# Nanobody design against Ehrlichia CyaY

Target, the iron donor protein CyaY from Ehrlichia: MSNSLCISDFQSLSYNLLNTLTEMIDKVDIDGVLECENYDGVVKISDSQGNVYVINKHEPSMQIWIASPISGSVRFSYDESSNTWISDKNDELFDFLRSEIRILFDIVI

Starting nanobody (VHH), numbered sequentially along the chain: QVQLQESGGGLVQPGGSLRLSCAASGFTFSDNDMYWVRQAPEKGLEWVSTINADDGSTYYKESVKGRFTVSRDNAKNTLYLQMNSLKPEDAAQYYCATIIKSGPHSRTDYRGQGTQVTVSS

Here is the predicted structure of the unmutated complex.
Amino acid sequence: MSNSLCISDFQSLSYNLLNTLTEMIDKVDIDGVLECENYDGVVKISDSQGNVYVINKHEPSMQIWIASPISGSVRFSYDESSNTWISDKNDELFDFLRSEIRILFDIVI
Amino acid sequence: QVQLQESGGGLVQPGGSLRLSCAASGFTFSDNDMYWVRQAPEKGLEWVSTINADDGSTYYKESVKGRFTVSRDNAKNTLYLQMNSLKPEDAAQYYCATIIKSGPHSRTDYRGQGTQVTVSS
């Protein structure tokens, strides 16, 4: 099966993904333990204890790259059949972040 | 049934050492990354260390690098944390944790009951 995703599709999908992540974290972080910044295609999620996630779009590969403090670098490609972002290890992006954010911050997204 | 049981906590003086253990059952221990997290009173959870299942790579929070060593014994289904040069800020309830994956949309996190580490002068 071929991936027919073009760069303009990627730009729209990645923009929506990054905004959705920011909104989800702002909504559930009632106690304000996280700082979430979203600018210029990069989302940074951090706490006061030095834990930092960096989530950015990578246009040359049409991927979302996540630098995780506990898993290292993980790269996600858009899968058109499921309409989700999937990693090389077959993890869905929101499930990946949900499980790690639960472990690190005791926050459910 | 997944179970994680921490042990080895206690009272230690600054500069002292402790070795924590986490006995695991109910899942294939050797297939799963393992984590140590901790929680001080009135504080949120803080990640301490990771050991990968695939290649045995280890990762540490910057404040514990050089002082803490995570290891595992897959034959005994046991995770360890060697804590040296302990400081008062290391005092916390320590938990082992894992994430068990059964598909791209099925990831479940588990955390044990914890073991208390107290550092007093």

All structures and outcomes here were predicted computationally, and none was tested by experiment.

1. Ile99Val, Pro104Glu and His105Asn, all in CDR3, lowered predicted affinity relative to the starting design. Ile99 had rested against the target's helical Ser99, Glu100 and Ile103, Pro104 had met target Asn90 and Glu92, and His105 had hydrogen-bonded to target Asp95. The mutant could not be placed reliably, and no single edit could be blamed.

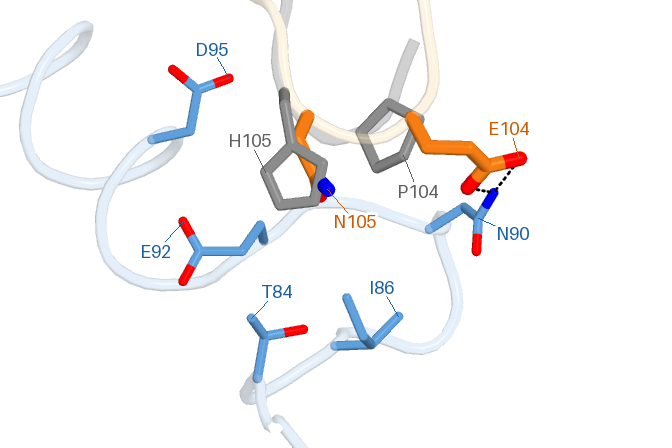
His105Asn and Pro104Glu near target Asn90, Glu92 and Asp95, with old side chains gray, new ones orange and target residues blue. The close-ups each come from a single predicted structure, whose polar contacts are dashed; a bond that most other predictions lack is treated as absent in the text.

2. Thr50Met in CDR2, with Lys101Tyr and Asp109Trp in CDR3, came out behind in the prediction. Lys101 and Asp109 had formed salt bridges with target Asp91 and Arg102, respectively, while Thr50 had only grazed target Ile70. Exchanging complementary charges for aromatic rings was a plausible cause, although the new binding geometry was uncertain.

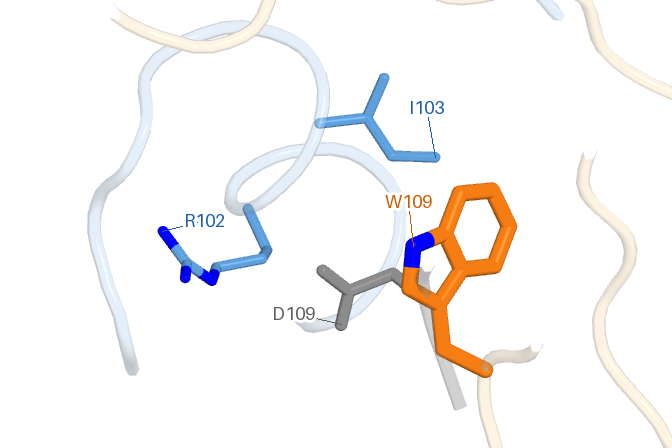
Asp109Trp beside target Arg102 and Ile103.

3. With Arg107Trp in CDR3, predicted affinity fell sharply. The arginine had formed a salt bridge with target Asp91, lain against Asp95 and Phe96, and hydrogen-bonded to Ser99. No dependable pose emerged for tryptophan, whose rigid, neutral ring probably could not replace a flexible chain with a charged tip.

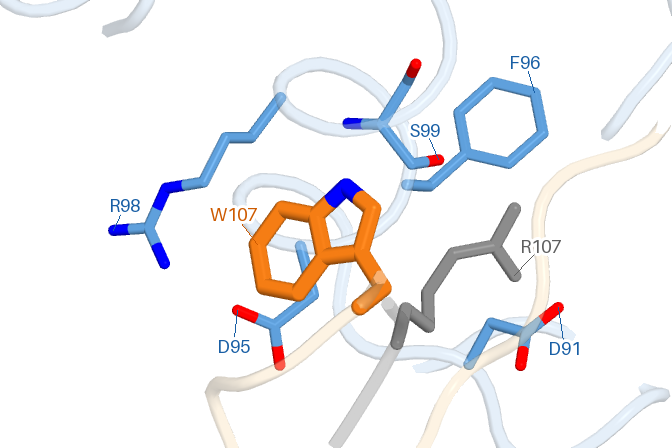
Arg107Trp with target Asp91, Asp95, Phe96 and Ser99.

4. Thr50Leu in CDR2 was expected to reduce affinity greatly. Thr50's faint contact with target Ile70 did not explain so large a loss, and the mutant's placement was unclear. Leucine may have been too bulky beside this target loop, or the threonine hydroxyl may have mattered.

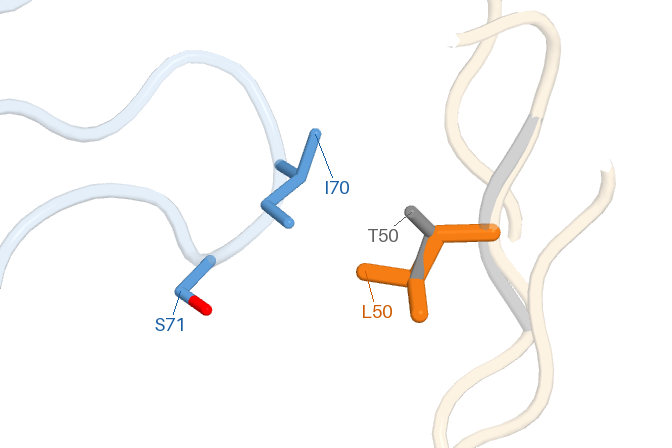
Thr50Leu laid onto the earlier design's pose, near target Ile70 and Ser71.

5. The CDR1 mutant Tyr35Asp came out far behind in the prediction. Tyrosine had packed against the target's Ile70 and Ile103, which are both nonpolar. A short, charged aspartate would be costly to bury there, a likely explanation even though the new contacts could not be established.

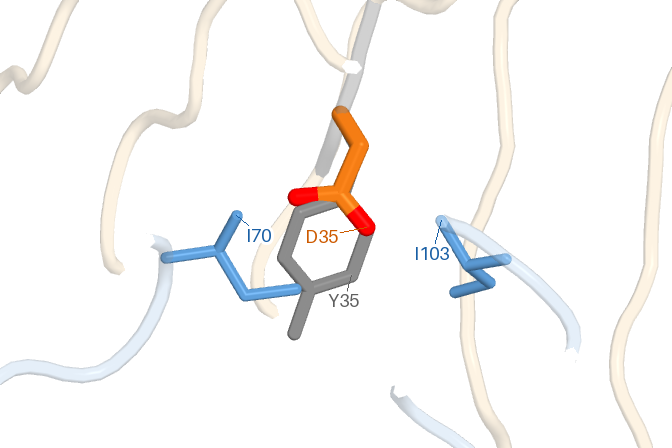
Tyr35Asp overlaid on the earlier pose, with target Ile70 and Ile103.

6. Predicted affinity fell with Lys101Thr in CDR3. Lysine had reached into a target loop, hydrogen-bonding to the Lys89 backbone and pairing with Asp91. The mutant had no trustworthy pose, but threonine presumably lacked the length and charge to do the same.

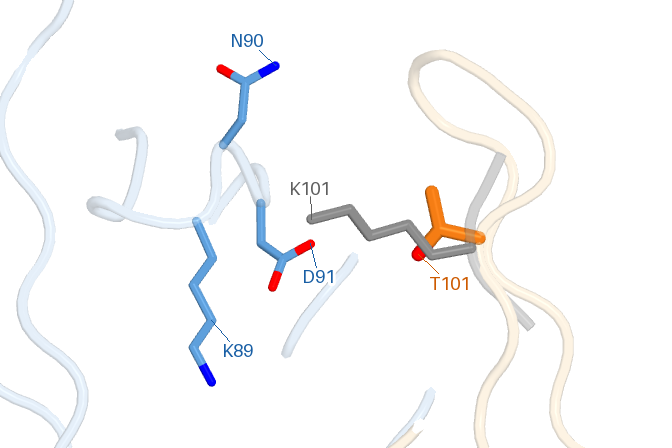
Lys101Thr near target Lys89, Asn90 and Asp91.

7. Arg107Tyr was expected to reduce affinity. Tyrosine can pack and form hydrogen bonds, but it cannot reproduce arginine's salt bridge to target Asp91. Its own contacts remained uncertain, though the result agreed with the tryptophan mutant in suggesting that charge mattered.

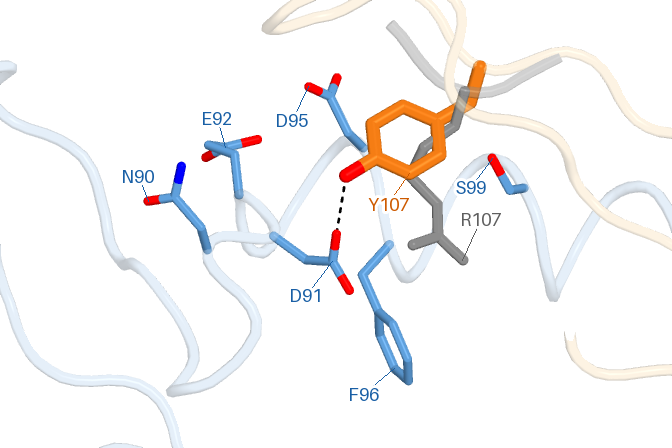
Arg107Tyr among target Asp91, Asp95, Phe96 and Ser99.

8. With Asp109Glu in CDR3, predicted affinity rose, and this mutant replaced the starting sequence as the best design so far. Glutamate kept the salt bridge to target Arg102 and the packing against Arg102 and Ile103, and added a bridge to target Arg98. Its extra methylene probably supplied the reach. Elsewhere, binder Arg111 gained a salt bridge with target Asp106.

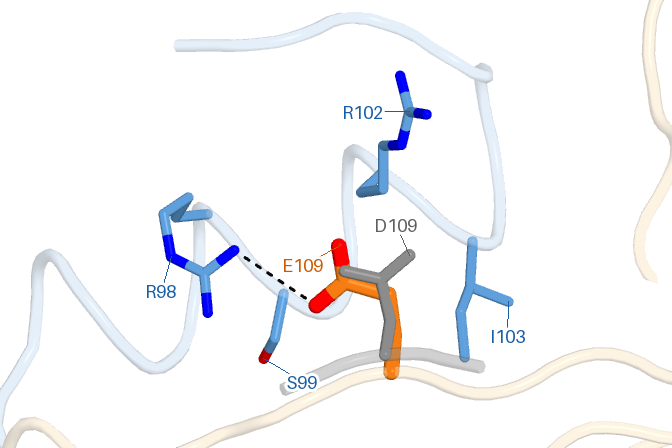
Asp109Glu with target Arg98, Arg102 and Ile103.

9. Thr50Glu, Ile99Glu and Glu109Ala together came out far behind the best design so far in the prediction. Thr50 had by then been hydrogen-bonded to the target's Ile70 backbone, Ile99 had lain against target Glu100 and Ile103, and Glu109 had paired with target Arg98 and Arg102. Repulsion from Glu100 and lost polar contacts could both have contributed, but the complex was not modelled with confidence.

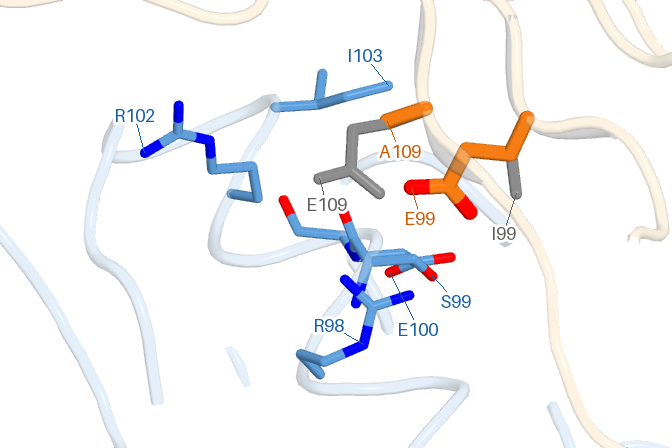
Ile99Glu and Glu109Ala laid onto the earlier pose, near target Arg98, Glu100, Arg102 and Ile103.

10. Pro104Ser in CDR3 left predicted affinity about the same and was not kept. Proline had packed against target Asn90 and shared a backbone hydrogen bond with target Glu92, whereas serine only brushed Asn90. Those contacts apparently contributed little.

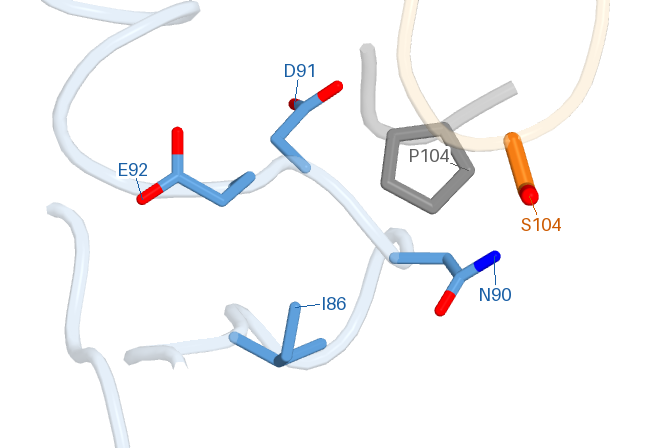
Pro104Ser near target Asn90, Asp91 and Glu92.

11. Asn52Leu and Tyr59Leu in CDR2, with Ser106Gly in CDR3, were expected to enhance affinity and joined Glu109 in the best design so far. Leu59 packed against target Ser71, where tyrosine had made no lasting contact. Binder position 52 had no stable target partner before or after, and position 106 still only skimmed target Asp95. Added packing on the Ser71 loop may have helped, but the edits' separate effects were unknown.

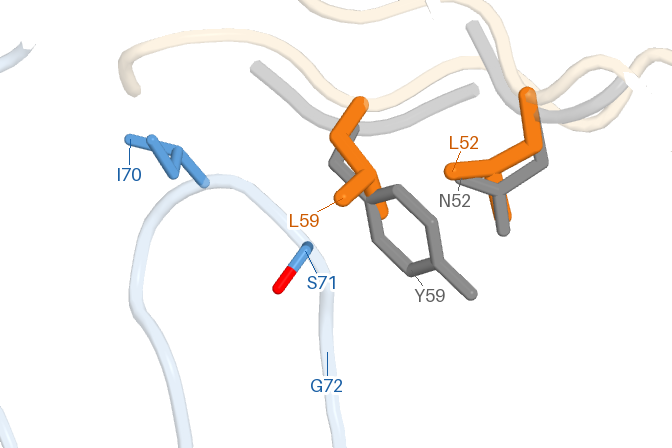
Tyr59Leu and Asn52Leu beside target Ile70, Ser71 and Gly72.

12. Pro104Lys came out about level in the prediction and was set aside. Like serine, lysine lost the backbone bond to target Glu92 and scarcely met Asn90. Binder Arg107 gained packing against target Ser99 while binder Glu46 lost it against target Gln49, shifts that may have offset each other.

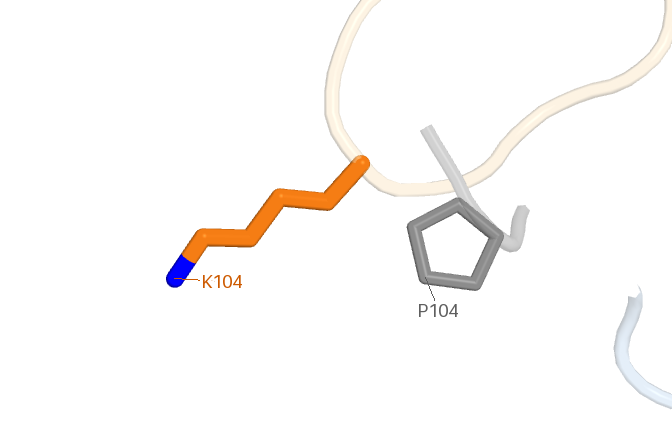
Pro104Lys with the old binder laid onto the new pose and no target residue close enough to draw.

13. Pro104Asp made no appreciable difference to predicted affinity, so proline stayed. Aspartate made only glancing contact with target Asn90. Binder His105 picked up contacts with target Ile86 and Asn90, and binder Tyr35 with target Ile103, while binder Arg107 lost its backbone bond to target Asp95. Position 104 thus appeared to accept neutral, positive and negative side chains alike.

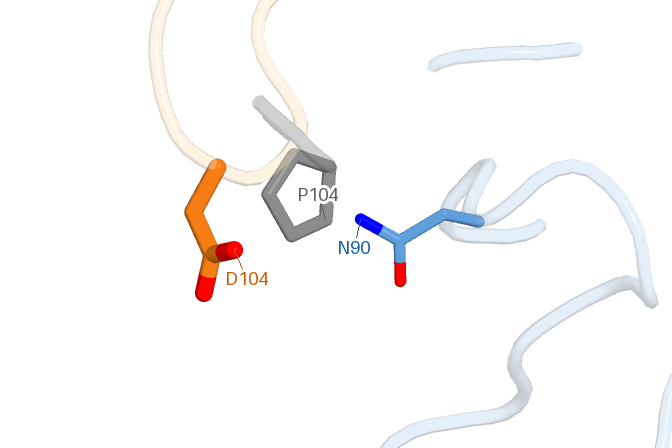
Pro104Asp near target Asn90, with the old binder laid onto the new pose.

14. Arg107Tyr, this time made on the design from mutant 11, caused a steep fall in predicted affinity. Arginine had bridged to target Asp91, hydrogen-bonded to Ser99 and packed against Phe96, while its backbone bonded to target Asp95 and Arg98. Tyrosine again gave no reliable placement, plausibly because the charged side chain anchored this network.

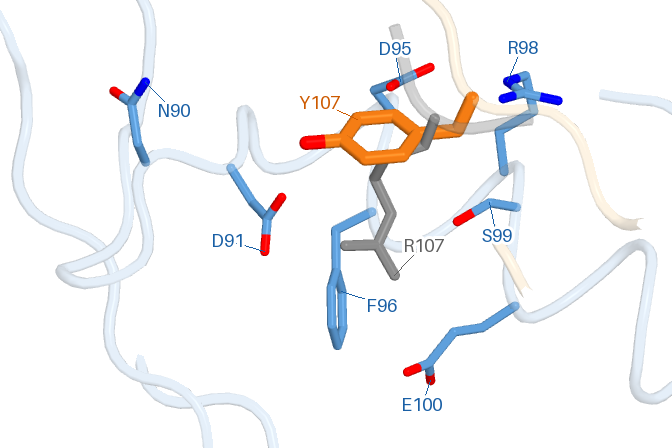
Arg107Tyr superposed on the earlier pose, with target Asp91, Asp95, Phe96, Arg98 and Ser99.

15. Predicted affinity held roughly steady with Leu59Trp in CDR2, and leucine was retained. Tryptophan preserved the packing against target Ser71, extended it to Ile70 and hydrogen-bonded to the target's Pro69 backbone. The contacts did not explain why this broader engagement brought no gain.

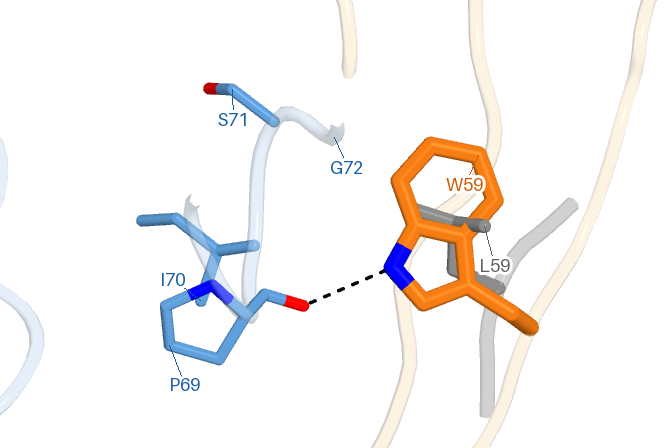
Leu59Trp alongside target Pro69, Ile70 and Ser71.

16. Arg107Ile came out far behind in the prediction. Isoleucine's side chain could offer neither a charge to target Asp91 nor a hydrogen bond to target Ser99, and the mutant's position was unresolved. Together with the aromatic replacements, this suggested that hydrophobic packing could not stand in for arginine.

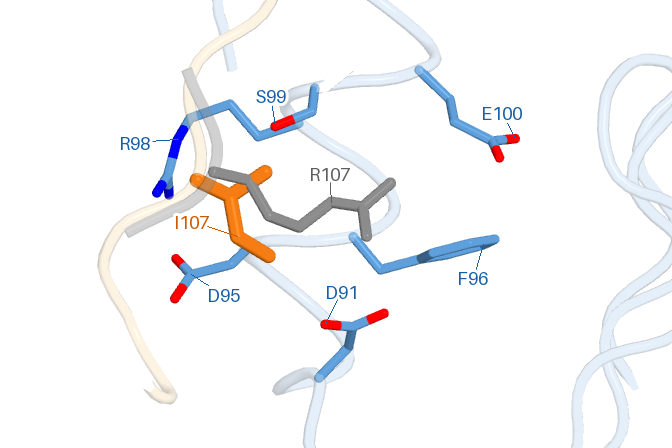
Arg107Ile with target Asp91, Phe96, Ser99 and Glu100.

17. The CDR3 edits Ile99Asp, Lys101His and Gly103Gln were expected to reduce affinity substantially. Asp99 lost isoleucine's hold on target Ser99, Glu100 and Ile103, and His101 made a hydrogen bond to target Asp91 in place of lysine's salt bridge. Binder Leu45, Glu46 and Arg107 also lost packing. New links from Gln103 to target Asn90 and from binder Asp33 to target Lys89 evidently did not compensate, though no edit's share could be isolated.

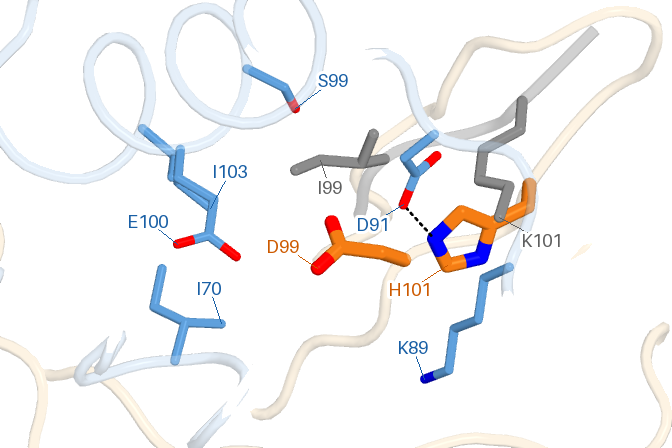
Lys101His and Ile99Asp near target Lys89, Asp91, Glu100 and Ile103.

18. With Asp33Asn in CDR1, predicted affinity rose sharply, making this mutant the best design so far. Aspartate had made no persistent contact, and asparagine only lightly touched target Ile70 and Ser71, so the benefit was probably indirect. Binder Trp47 and Thr50 gained hydrogen bonds to the target's Pro69 backbone, and the binder's Gly44 backbone bonded to target Gln49, while binder Leu45, Trp47 and Leu59 lost some packing. Removing a negative charge may have let the nanobody settle differently against this acidic target.

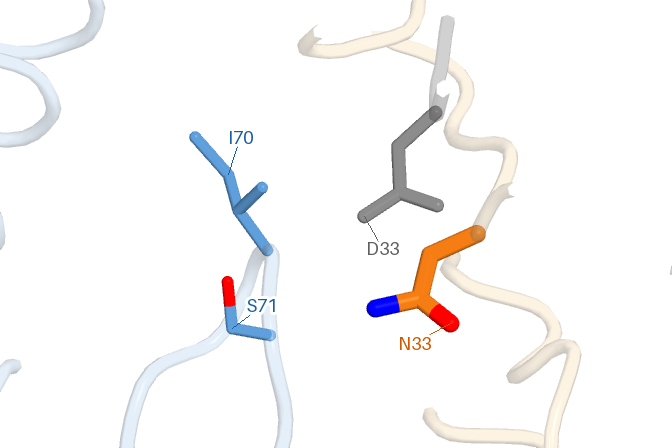
Asp33Asn beside target Ile70 and Ser71.

19. Tyr35Arg came out far behind in the prediction and was dropped. Tyrosine had rested on target Ile70, and no credible pose was found with arginine. Since aspartate had also fared poorly, the site seemed to prefer an uncharged packing surface to a charge of either sign.

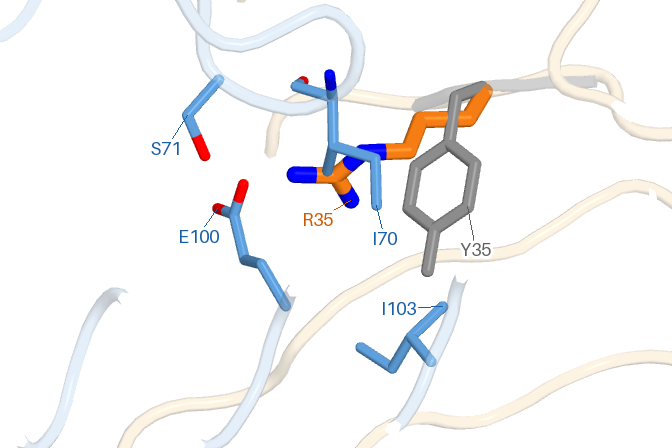
Tyr35Arg laid onto the earlier pose, near target Ile70, Ser71, Glu100 and Ile103.

The best design overall was mutant 18, which carried Asp33Asn, Asn52Leu, Tyr59Leu, Ser106Gly and Asp109Glu. It came out far ahead of the starting design in the prediction, with a confidently modelled interface.

Final sequence: QVQLQESGGGLVQPGGSLRLSCAASGFTFSDNNMYWVRQAPEKGLEWVSTILADDGSTLYKESVKGRFTVSRDNAKNTLYLQMNSLKPEDAAQYYCATIIKSGPHGRTEYRGQGTQVTVSS

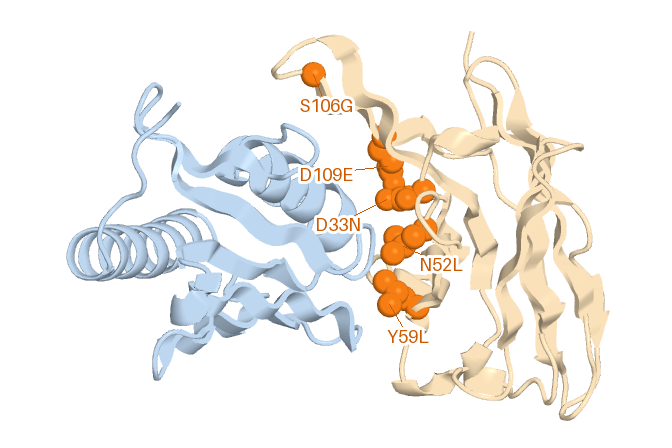
The whole final complex, with the target pale blue, the binder pale orange and side chains that differ from the start as orange spheres.

Against CyaY, the predictions favored long, positively charged side chains facing target Asp91. Binder Lys101 and Arg107 both paired with it, and in the final design Arg107 also bridged to target Glu100. Nonpolar target residues were best met by uncharged partners, with binder Tyr35 and a small, polar Thr50 against Ile70, and binder Ile99 against Ile103, although Ile99 was only ever edited in combination. The binder's framework residues 44 to 47 and Lys61 added contacts around target Gln49, Asn51 and Pro69, and binder Asp54 paired with target Lys89, but none of these positions was varied.

The predictions also preferred neutral asparagine to aspartate at binder position 33, and glutamate to aspartate at 109, though Glu109 finally retained only its packing on target Ile103. Binder Leu52, Leu59 and Gly106 were favored as a group, with Leu52 ending up against target Ser71. Position 104 tolerated varied side chains, and position 59 accepted tryptophan. The binder changes predicted to be worth avoiding were neutral replacements for Lys101 or Arg107, a charge at 35, a bulkier residue at 50 and, less certainly, an acidic residue at 99.